# Shaping a minibinder against a helical face of Peptidase M23

The surface covered by this binder is a helical stretch of Peptidase M23 from Flavobacterium. Lysines and glutamines line much of it, with a histidine, an isoleucine and leucines set among them. The binder is a helical miniprotein of 78 residues. Every structure here is a prediction, and every outcome is calculated from those structures, not measured.

Target sequence: MRILQNLGLAVCLFITSQSFYGQETTTNSSNQEILLNKEKENAKRALDNQKELKKRQDLLKQDQDKALKRQKKIESAQNKIERTKKDIKKTEDKNLKIQDELKLNKLPENKVHQRKIKSKQYELEVLKLQSKLTQQQQALSKLLDSK

Starting binder: SERERRINREIQRRMGEVARLIAQAEAATTPEERQRFVEEAFRRISELGDYIDETGVITEEHSREYGRHAEAIDRLLQ

Here is the predicted structure of the unmutated complex.
Amino acid sequence: MRILQNLGLAVCLFITSQSFYGQETTTNSSNQEILLNKEKENAKRALDNQKELKKRQDLLKQDQDKALKRQKKIESAQNKIERTKKDIKKTEDKNLKIQDELKLNKLPENKVHQRKIKSKQYELEVLKLQSKLTQQQQALSKLLDSK
Amino acid sequence: SERERRINREIQRRMGEVARLIAQAEAATTPEERQRFVEEAFRRISELGDYIDETGVITEEHSREYGRHAEAIDRLLQ
């Protein structure tokens, strides 16, 4: 709600019912002019203060929005890192299962070759994911260092 | 069988593609060019592994060749 506050306006509108021959009227008119000018000055200061408060509120809002966006970027970067770590663990576990199967030495020869190939695929995938993780950690570090 | 012979020819063709990409990565003069060839070789060898899984056809010779290419790609990724 934008209500201009009439701060400190003592509205002294009075009509003098007595007249001193010329002198009092002039003095009263000068006093009314001084009071009206003070009221105008106070109203201007109140308006300027309201403008300054609004400006500060807008700047604070901008800062809050920037901070929220930065926090969301940081959270997104952390989530990507955690997903990549989980993918590495999952791929390593699949390879361990294959290695355990090969150690039992119970597979037909053609299956042994297929499993060895699959193990090499998993090994290469882990290297790719580790490189991706390093890049993601560097990106997070840059986000944390900025601003 | 004729099916197995066709599959083995395709495996050999794809092995040749991987070998050429590895050689191109080894001959590359910039890190960006090297990385591009290594990543392509990685993709092609992964696709070849999937093809072998799907068909179920693999010889010991091709298994060893696959392993050598995987090791070369590993070294190039480091």

Residues numbered above 100 belong to the target, and lower numbers to the binder, which presents its second and third helices and the loop between them. At one end of the site, the binder's Phe42, Ala70 and Ile73 meet the target's Leu124. In the middle, Ile52 and Tyr66 rest on Ile117, while Asp50 and Asp53 pair with Lys118. At the other end, Ile58, Glu60 and Ser63 lie against His113.

Each step alters the parent, meaning the best design so far, and is compared with it.

## The loop and the third helix

Does I58A/S63E weaken or strengthen predicted binding? It weakens it. In the parent, loop residue Ile58 touches the target's His113 and Ile117, and Ser63 sits against His113. The variant has no reliable placement, so its contacts are unknown, and either the smaller loop residue or the larger, charged glutamate could be responsible.

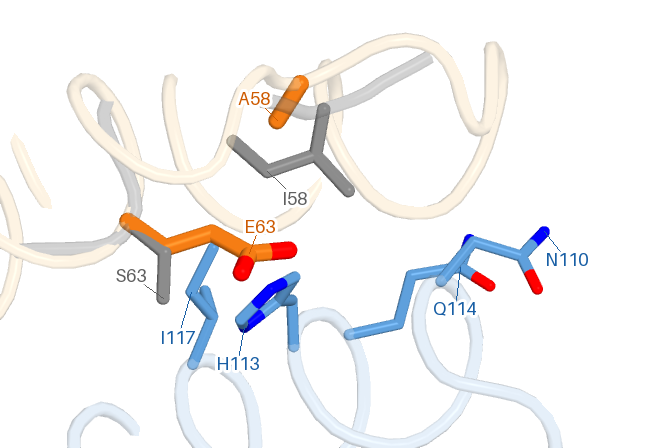
I58A/S63E on the parent's pose near His113 and Ile117, with old side chains gray, new ones orange and target residues blue. Only one of the repeated predictions is pictured each time, with dashes for its possible hydrogen bonds; only those that persist from model to model count as bonds in the text.

What does D50M/I58D/E71N do to modelled binding? It weakens it greatly, and no dependable complex emerges. The substitutions remove the acids that pair Asp50 with Lys118 and Glu71 with Lys120, and put a charge where Ile58 offered a nonpolar surface. Any of these could be costly.

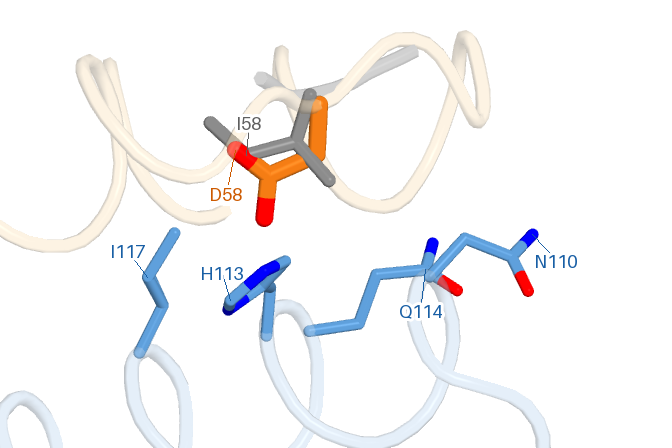
I58D overlaid on the parent's pose, beside the target's His113 and Ile117.

In the model, does I58L/Y66K tighten or loosen the complex? It loosens it sharply, leaving the binder's position uncertain. Leucine keeps the loop hydrophobic, but lysine replaces a third-helix ring that lies on Ile117 and Lys120. A positive charge beside a target lysine is the likelier problem, though the two are not tested separately.

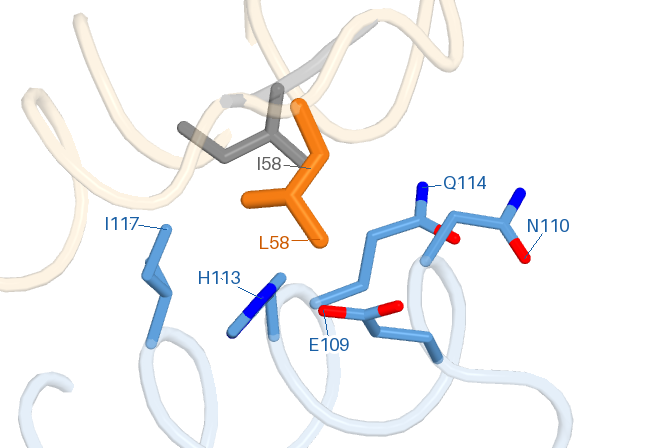
I58L overlaid on the parent's pose, with the target's His113, Gln114 and Ile117.

What is the best estimate for I58A/Y66F: stronger, weaker or unchanged binding? Much stronger, by this estimate, and the variant becomes the parent. Ala58 touches His113 and Gln114 instead of His113 and Ile117. Phe66, lacking tyrosine's hydroxyl, keeps Ile117 and Lys120 and adds Gln121. The binder's Ile45 also reaches Leu124, and the backbone at Glu60 hydrogen-bonds to His113.

The smaller side chains may let the binder settle closer, although neither can take the credit alone. Since Ala58 also appears in the first step, its effect seems to depend on its partners.

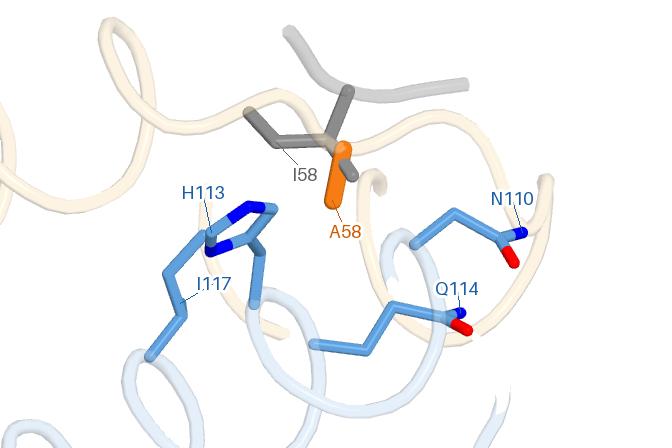
I58A beside the target's Asn110, His113, Gln114 and Ile117.

## The two ends of the site

Does the F42L/G56D variant lose predicted affinity? Yes, a great deal. The binder adopts a different pose: where Phe42 covered Leu124 and Lys128, Leu42 meets Ile117, Lys120 and Gln121. In the loop, Gly56 had a backbone hydrogen bond to Asn110, whereas Asp56 makes no lasting contact. The large ring may help set the binder's position along the helix.

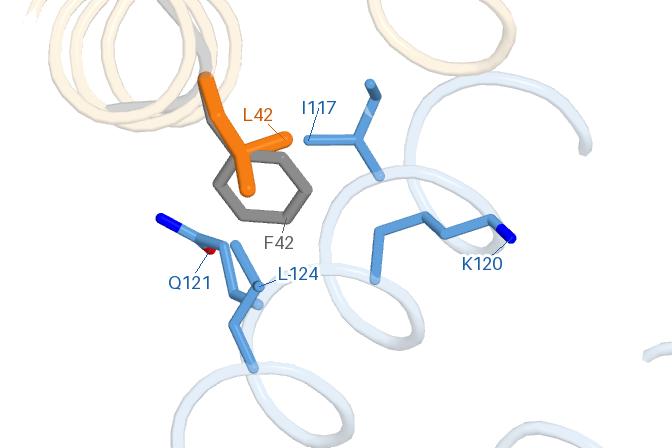
F42L near the target's Ile117, Lys120, Gln121 and Leu124, with the old binder laid onto the new pose.

With D53E/S63E, would modelled binding suffer? Yes, badly, and the model cannot place the binder with confidence. The parent's Asp53 bonds to Gln114 through its backbone, and Ser63 fits against His113 and Ile117. Glutamate only lengthens the acid at 53, but at 63 it adds both bulk and charge, which may suit that spot poorly.

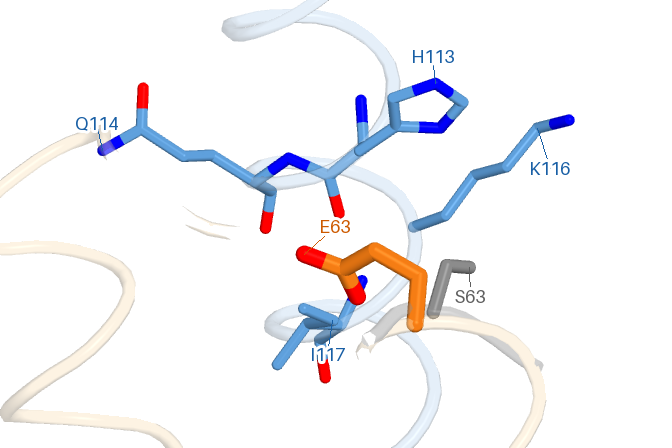
S63E overlaid on the parent's pose, near the target's His113, Lys116 and Ile117.

Does F42L/D53E/S63E weaken or strengthen the predicted interaction? It weakens it severely. The pose changes, with Leu42 again on Ile117, Lys120 and Gln121. Glu53 only grazes Lys111 and Gln114, losing the backbone bond, and Glu63 lies on Asn110 instead of His113 and Ile117. A binder can evidently find new contacts and still fare worse.

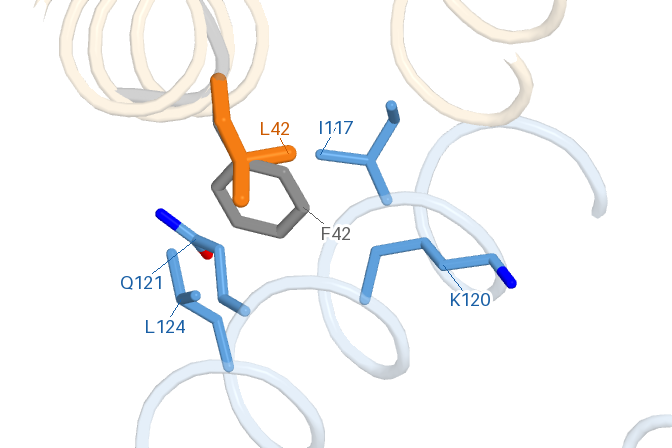
F42L with the target's Ile117, Gln121 and Leu124, the old binder superposed on the new pose.

What does D53E/G56D/S63E do to computed binding? It weakens it greatly, with no trustworthy pose. All three positions lie toward the loop end, where the parent contacts Asn110, His113, Gln114 and Ile117. The two glutamates already do badly together, so this result says little about Asp56.

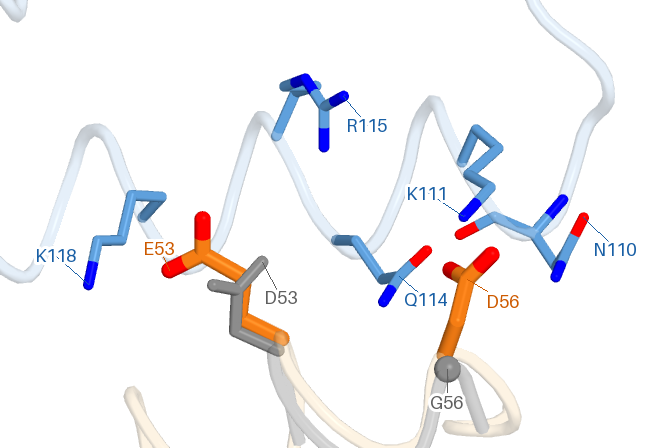
D53E/G56D overlaid on the parent's pose, near the target's Asn110, Lys111, Gln114 and Lys118.

## The second helix and the loop

Does G49V/G56D/D74T tighten or loosen the modelled complex? It tightens it, and all three substitutions pass into the new parent. Gly49, on the second helix, hardly reached Ile117 and Gln121, while Val49 presses against Lys118 and Gln121, whose carbon-rich stems can support a nonpolar group. Asp56 keeps the backbone bond to Asn110, adds a further hydrogen bond to it, and lies against Lys111 in a salt bridge. Thr74 touches Leu127, as Asp74 did.

The gain comes despite the loss of Ile45's contact with Leu124, Ser46's backbone bond to Gln121 and Asp50's bridge to Lys118. Asp56 found no partner in the shifted F42L/G56D pose, so its usefulness probably depends on where the rest of the binder holds it.

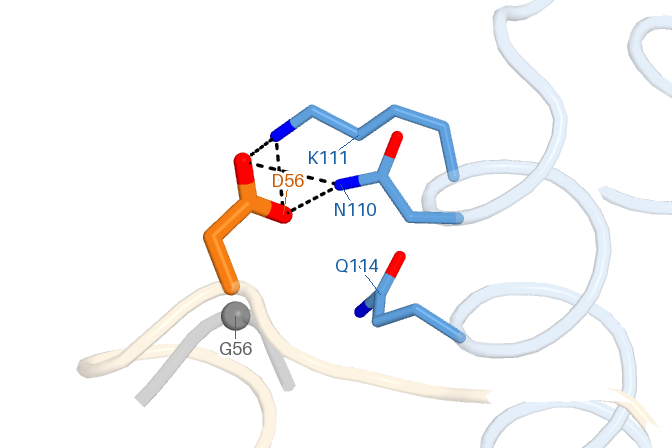
G56D beside the target's Asn110, Lys111 and Gln114.

By the model's estimate, does S46N/A58I/T74D strengthen, weaken or preserve binding? It weakens it considerably. Asn46 gains a hydrogen bond to Gln121, and Asp74 still touches Leu127. Ile58, however, trades Gln114 for Ile117, while Asp56 loses a hydrogen bond to Asn110, Phe66 leaves Gln121, and Glu60 nears the like-charged Glu109. One reading is that the bulkier loop residue pushes its neighbors out of place.

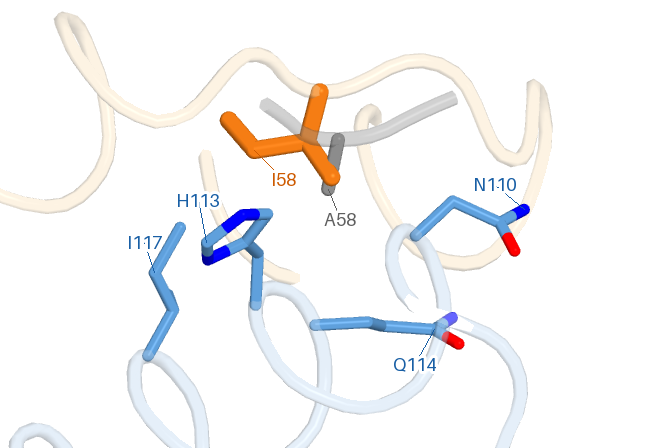
A58I beside the target's His113, Gln114 and Ile117.

Is the F42L/V49G/F66Y variant expected to lose affinity? Yes, heavily. In an altered pose, Leu42 takes over Ile117, Lys120 and Gln121, the very patch Phe66 occupied, and Tyr66 moves to His113 and Gln114. Gly49 merely brushes Gln114. The binder appears to have slid toward the Asn110 end of the site.

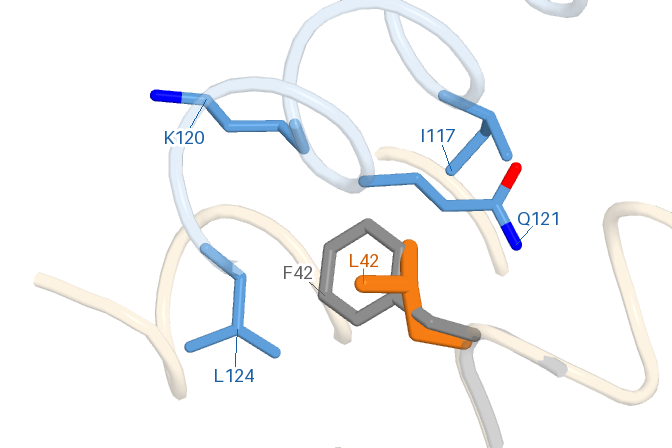
F42L and the target's Ile117, Lys120, Gln121 and Leu124, with the old binder placed on the new pose.

If D56W/A58L were made, would predicted binding suffer? Yes, severely, and no convincing placement remains. Tryptophan cannot reproduce Asp56's salt bridge to Lys111, and leucine needs more room than Ala58 beside His113 and Gln114. Lost charge pairing and crowding are both plausible causes.

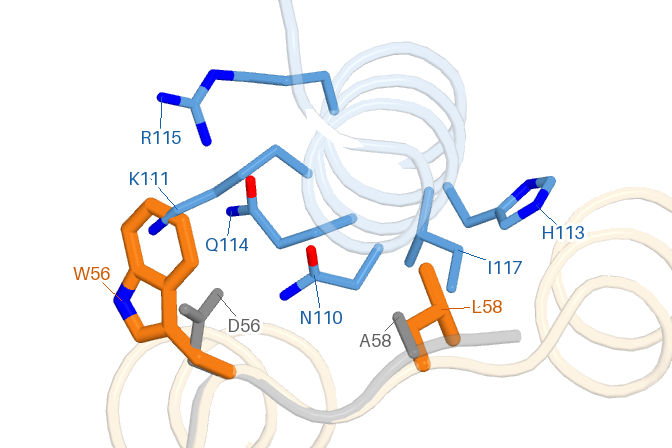
D56W/A58L overlaid on the parent's pose, near the target's Asn110, Lys111, His113 and Gln114.

Does I45Y/V49E/D56S weaken or strengthen binding in the model? It weakens it greatly, and the pose is unresolved. Tyr45 adds a large ring where isoleucine only skimmed Gln121 and Leu124, Glu49 replaces valine's nonpolar contact, and Ser56 drops the charge facing Lys111. Glutamate near Lys118 might look attractive, but it does not rescue this combination.

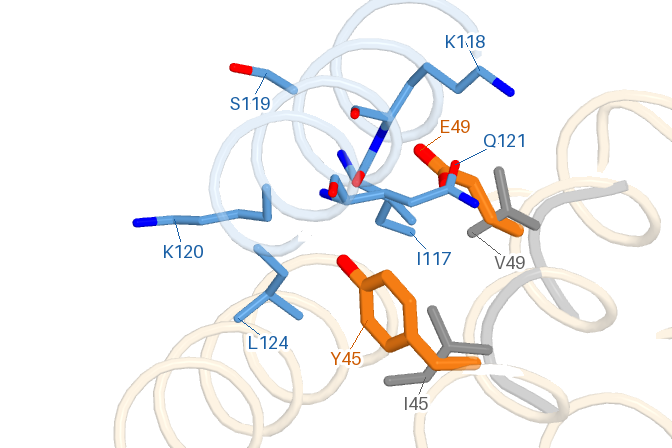
I45Y/V49E overlaid on the parent's pose, near the target's Lys118, Gln121 and Leu124.

## The nonpolar strip and its polar rim

What does F42S/A58D do to predicted binding? It weakens it sharply. Ser42 keeps no stable hold on the target, giving up Leu124 and Lys128, and Asp58 shifts from His113 and Gln114 to Asn110. The binder's Ile52 and Thr55 gain backbone bonds to Gln114, but Asp53 loses its hydrogen bond there, and Asp56 loses a bond to Asn110 and its bridge to Lys111. Both ends of the interface are disturbed at once.

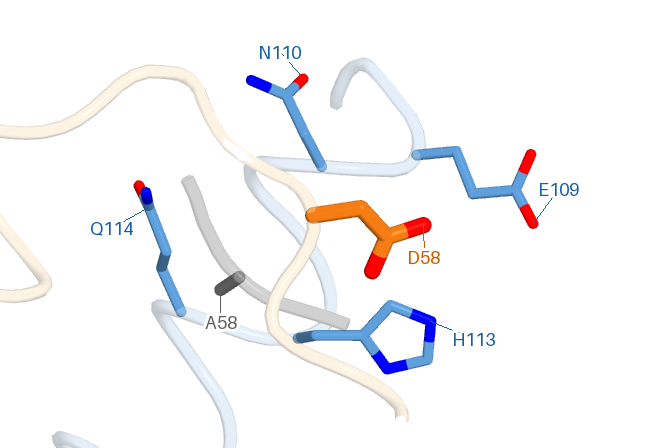
A58D near the target's Glu109, Asn110, His113 and Gln114.

In the computed complex, does D53N/T59I/A70G tighten or loosen the fit? It loosens it greatly, with no dependable pose. The parent's Asp53 hydrogen-bonds to Gln114 and pairs with Lys118, and neutral asparagine cannot keep that salt bridge. Gly70 removes the methyl resting on Leu124 and may destabilize the third helix. Thr59 scarcely meets His113, so the contacts say little about Ile59.

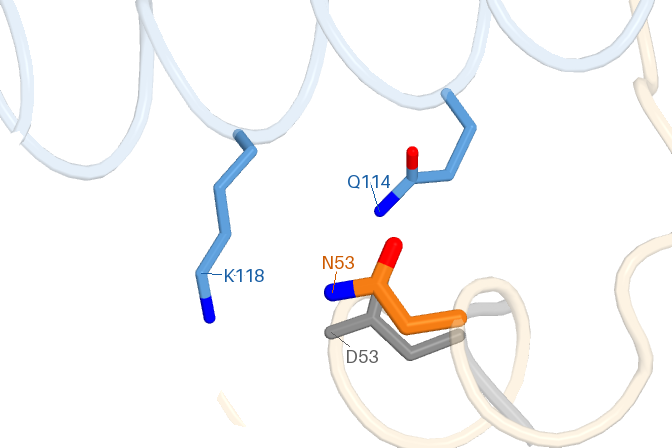
D53N overlaid on the parent's pose, with the target's Gln114 and Lys118.

Is F66L/I73L/L77Q estimated to strengthen, weaken or preserve binding? It weakens it, by this estimate. Leu66 holds Ile117 and Lys120 but no longer reaches Gln121. Leu73 stays on Leu124, and Gln77 rests on Leu127, which Leu77 only grazed. Ser46 gains a bond to Gln121 and Val49 a contact with Ile117. The smaller footprint at 66 may matter, but the contacts do not clearly explain the decline.

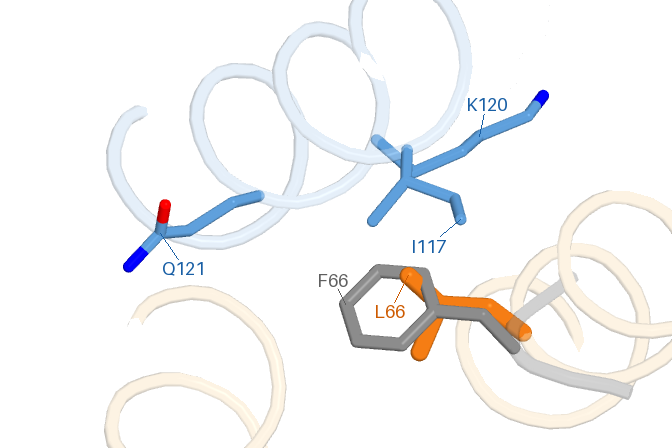
F66L beside the target's Ile117, Lys120 and Gln121.

Does the F42L/V49G variant lose computed affinity? Yes, a large amount. Leu42 once more meets Ile117, Lys120 and Gln121 instead of Leu124 and Lys128, and Gly49 gives up valine's contacts for a faint one with Gln114. Asp53 loses Lys118, and Asp56 its hydrogen bonds to Asn110. Phe66 is retained here, so this pair is damaging even without the F66Y that accompanied it earlier.

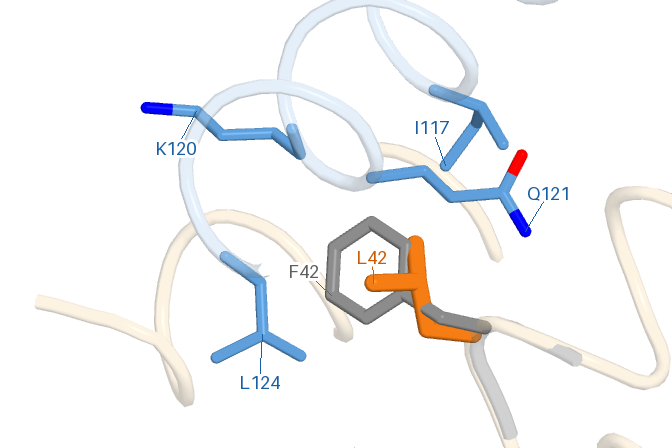
F42L near the target's Ile117, Gln121 and Leu124, with the old binder overlaid on the new pose.

With I45V/D56F/A58R, would the predicted binding suffer? Yes, greatly, and the binder's placement is uncertain. Val45 trims a marginal contact. The loop changes look more serious: Phe56 removes the acid facing Lys111, and Arg58 puts a long, positive side chain in alanine's place on an already basic surface.

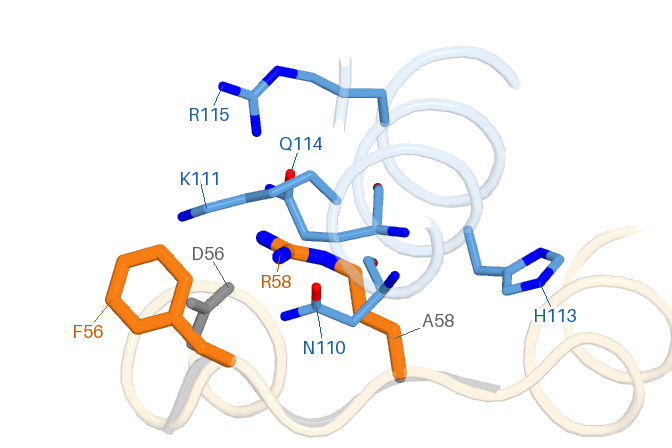
D56F/A58R overlaid on the parent's pose, near the target's Asn110, Lys111, His113 and Arg115.

## What the target's helix asks of a binder

The best design overall carries G49V/G56D/I58A/Y66F/D74T. It is predicted to bind far better than the starting design, and its interface is modelled with confidence.

Final binder: SERERRINREIQRRMGEVARLIAQAEAATTPEERQRFVEEAFRRISELVDYIDETDVATEEHSREFGRHAEAITRLLQ

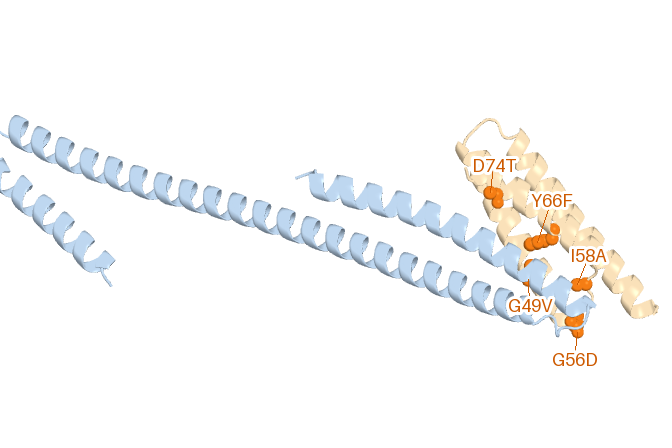
The whole final complex, with the target pale blue, the binder pale orange and side chains that differ from the start as orange spheres.

The predictions favor nonpolar cover along the target's helix. The binder's Phe42 lies on Leu124 and Lys128, with Ala70 and Ile73 also on Leu124 and Thr74 on Leu127. In the middle, Phe66 spans Ile117, Lys120 and Gln121, Ile52 meets Gln114 and Ile117, and Val49 fills the space beside Lys118 and Gln121.

Toward the loop, they favor short side chains with specific partners: Asp53 for Gln114 and Lys118, Asp56 for Asn110 and Lys111, and a small Ala58 against His113 and Gln114, next to Glu60's backbone bond to His113.

They disfavor replacing the phenylalanines at 42 and 66, stripping position 49 back to glycine, removing either of those aspartates, and putting bulk or charge at 58 or glutamate at 63. Because every step combines substitutions, these preferences are inferred from combinations. Across them, an acid on this lysine-rich surface seems to help only where the surrounding fit holds it beside a partner.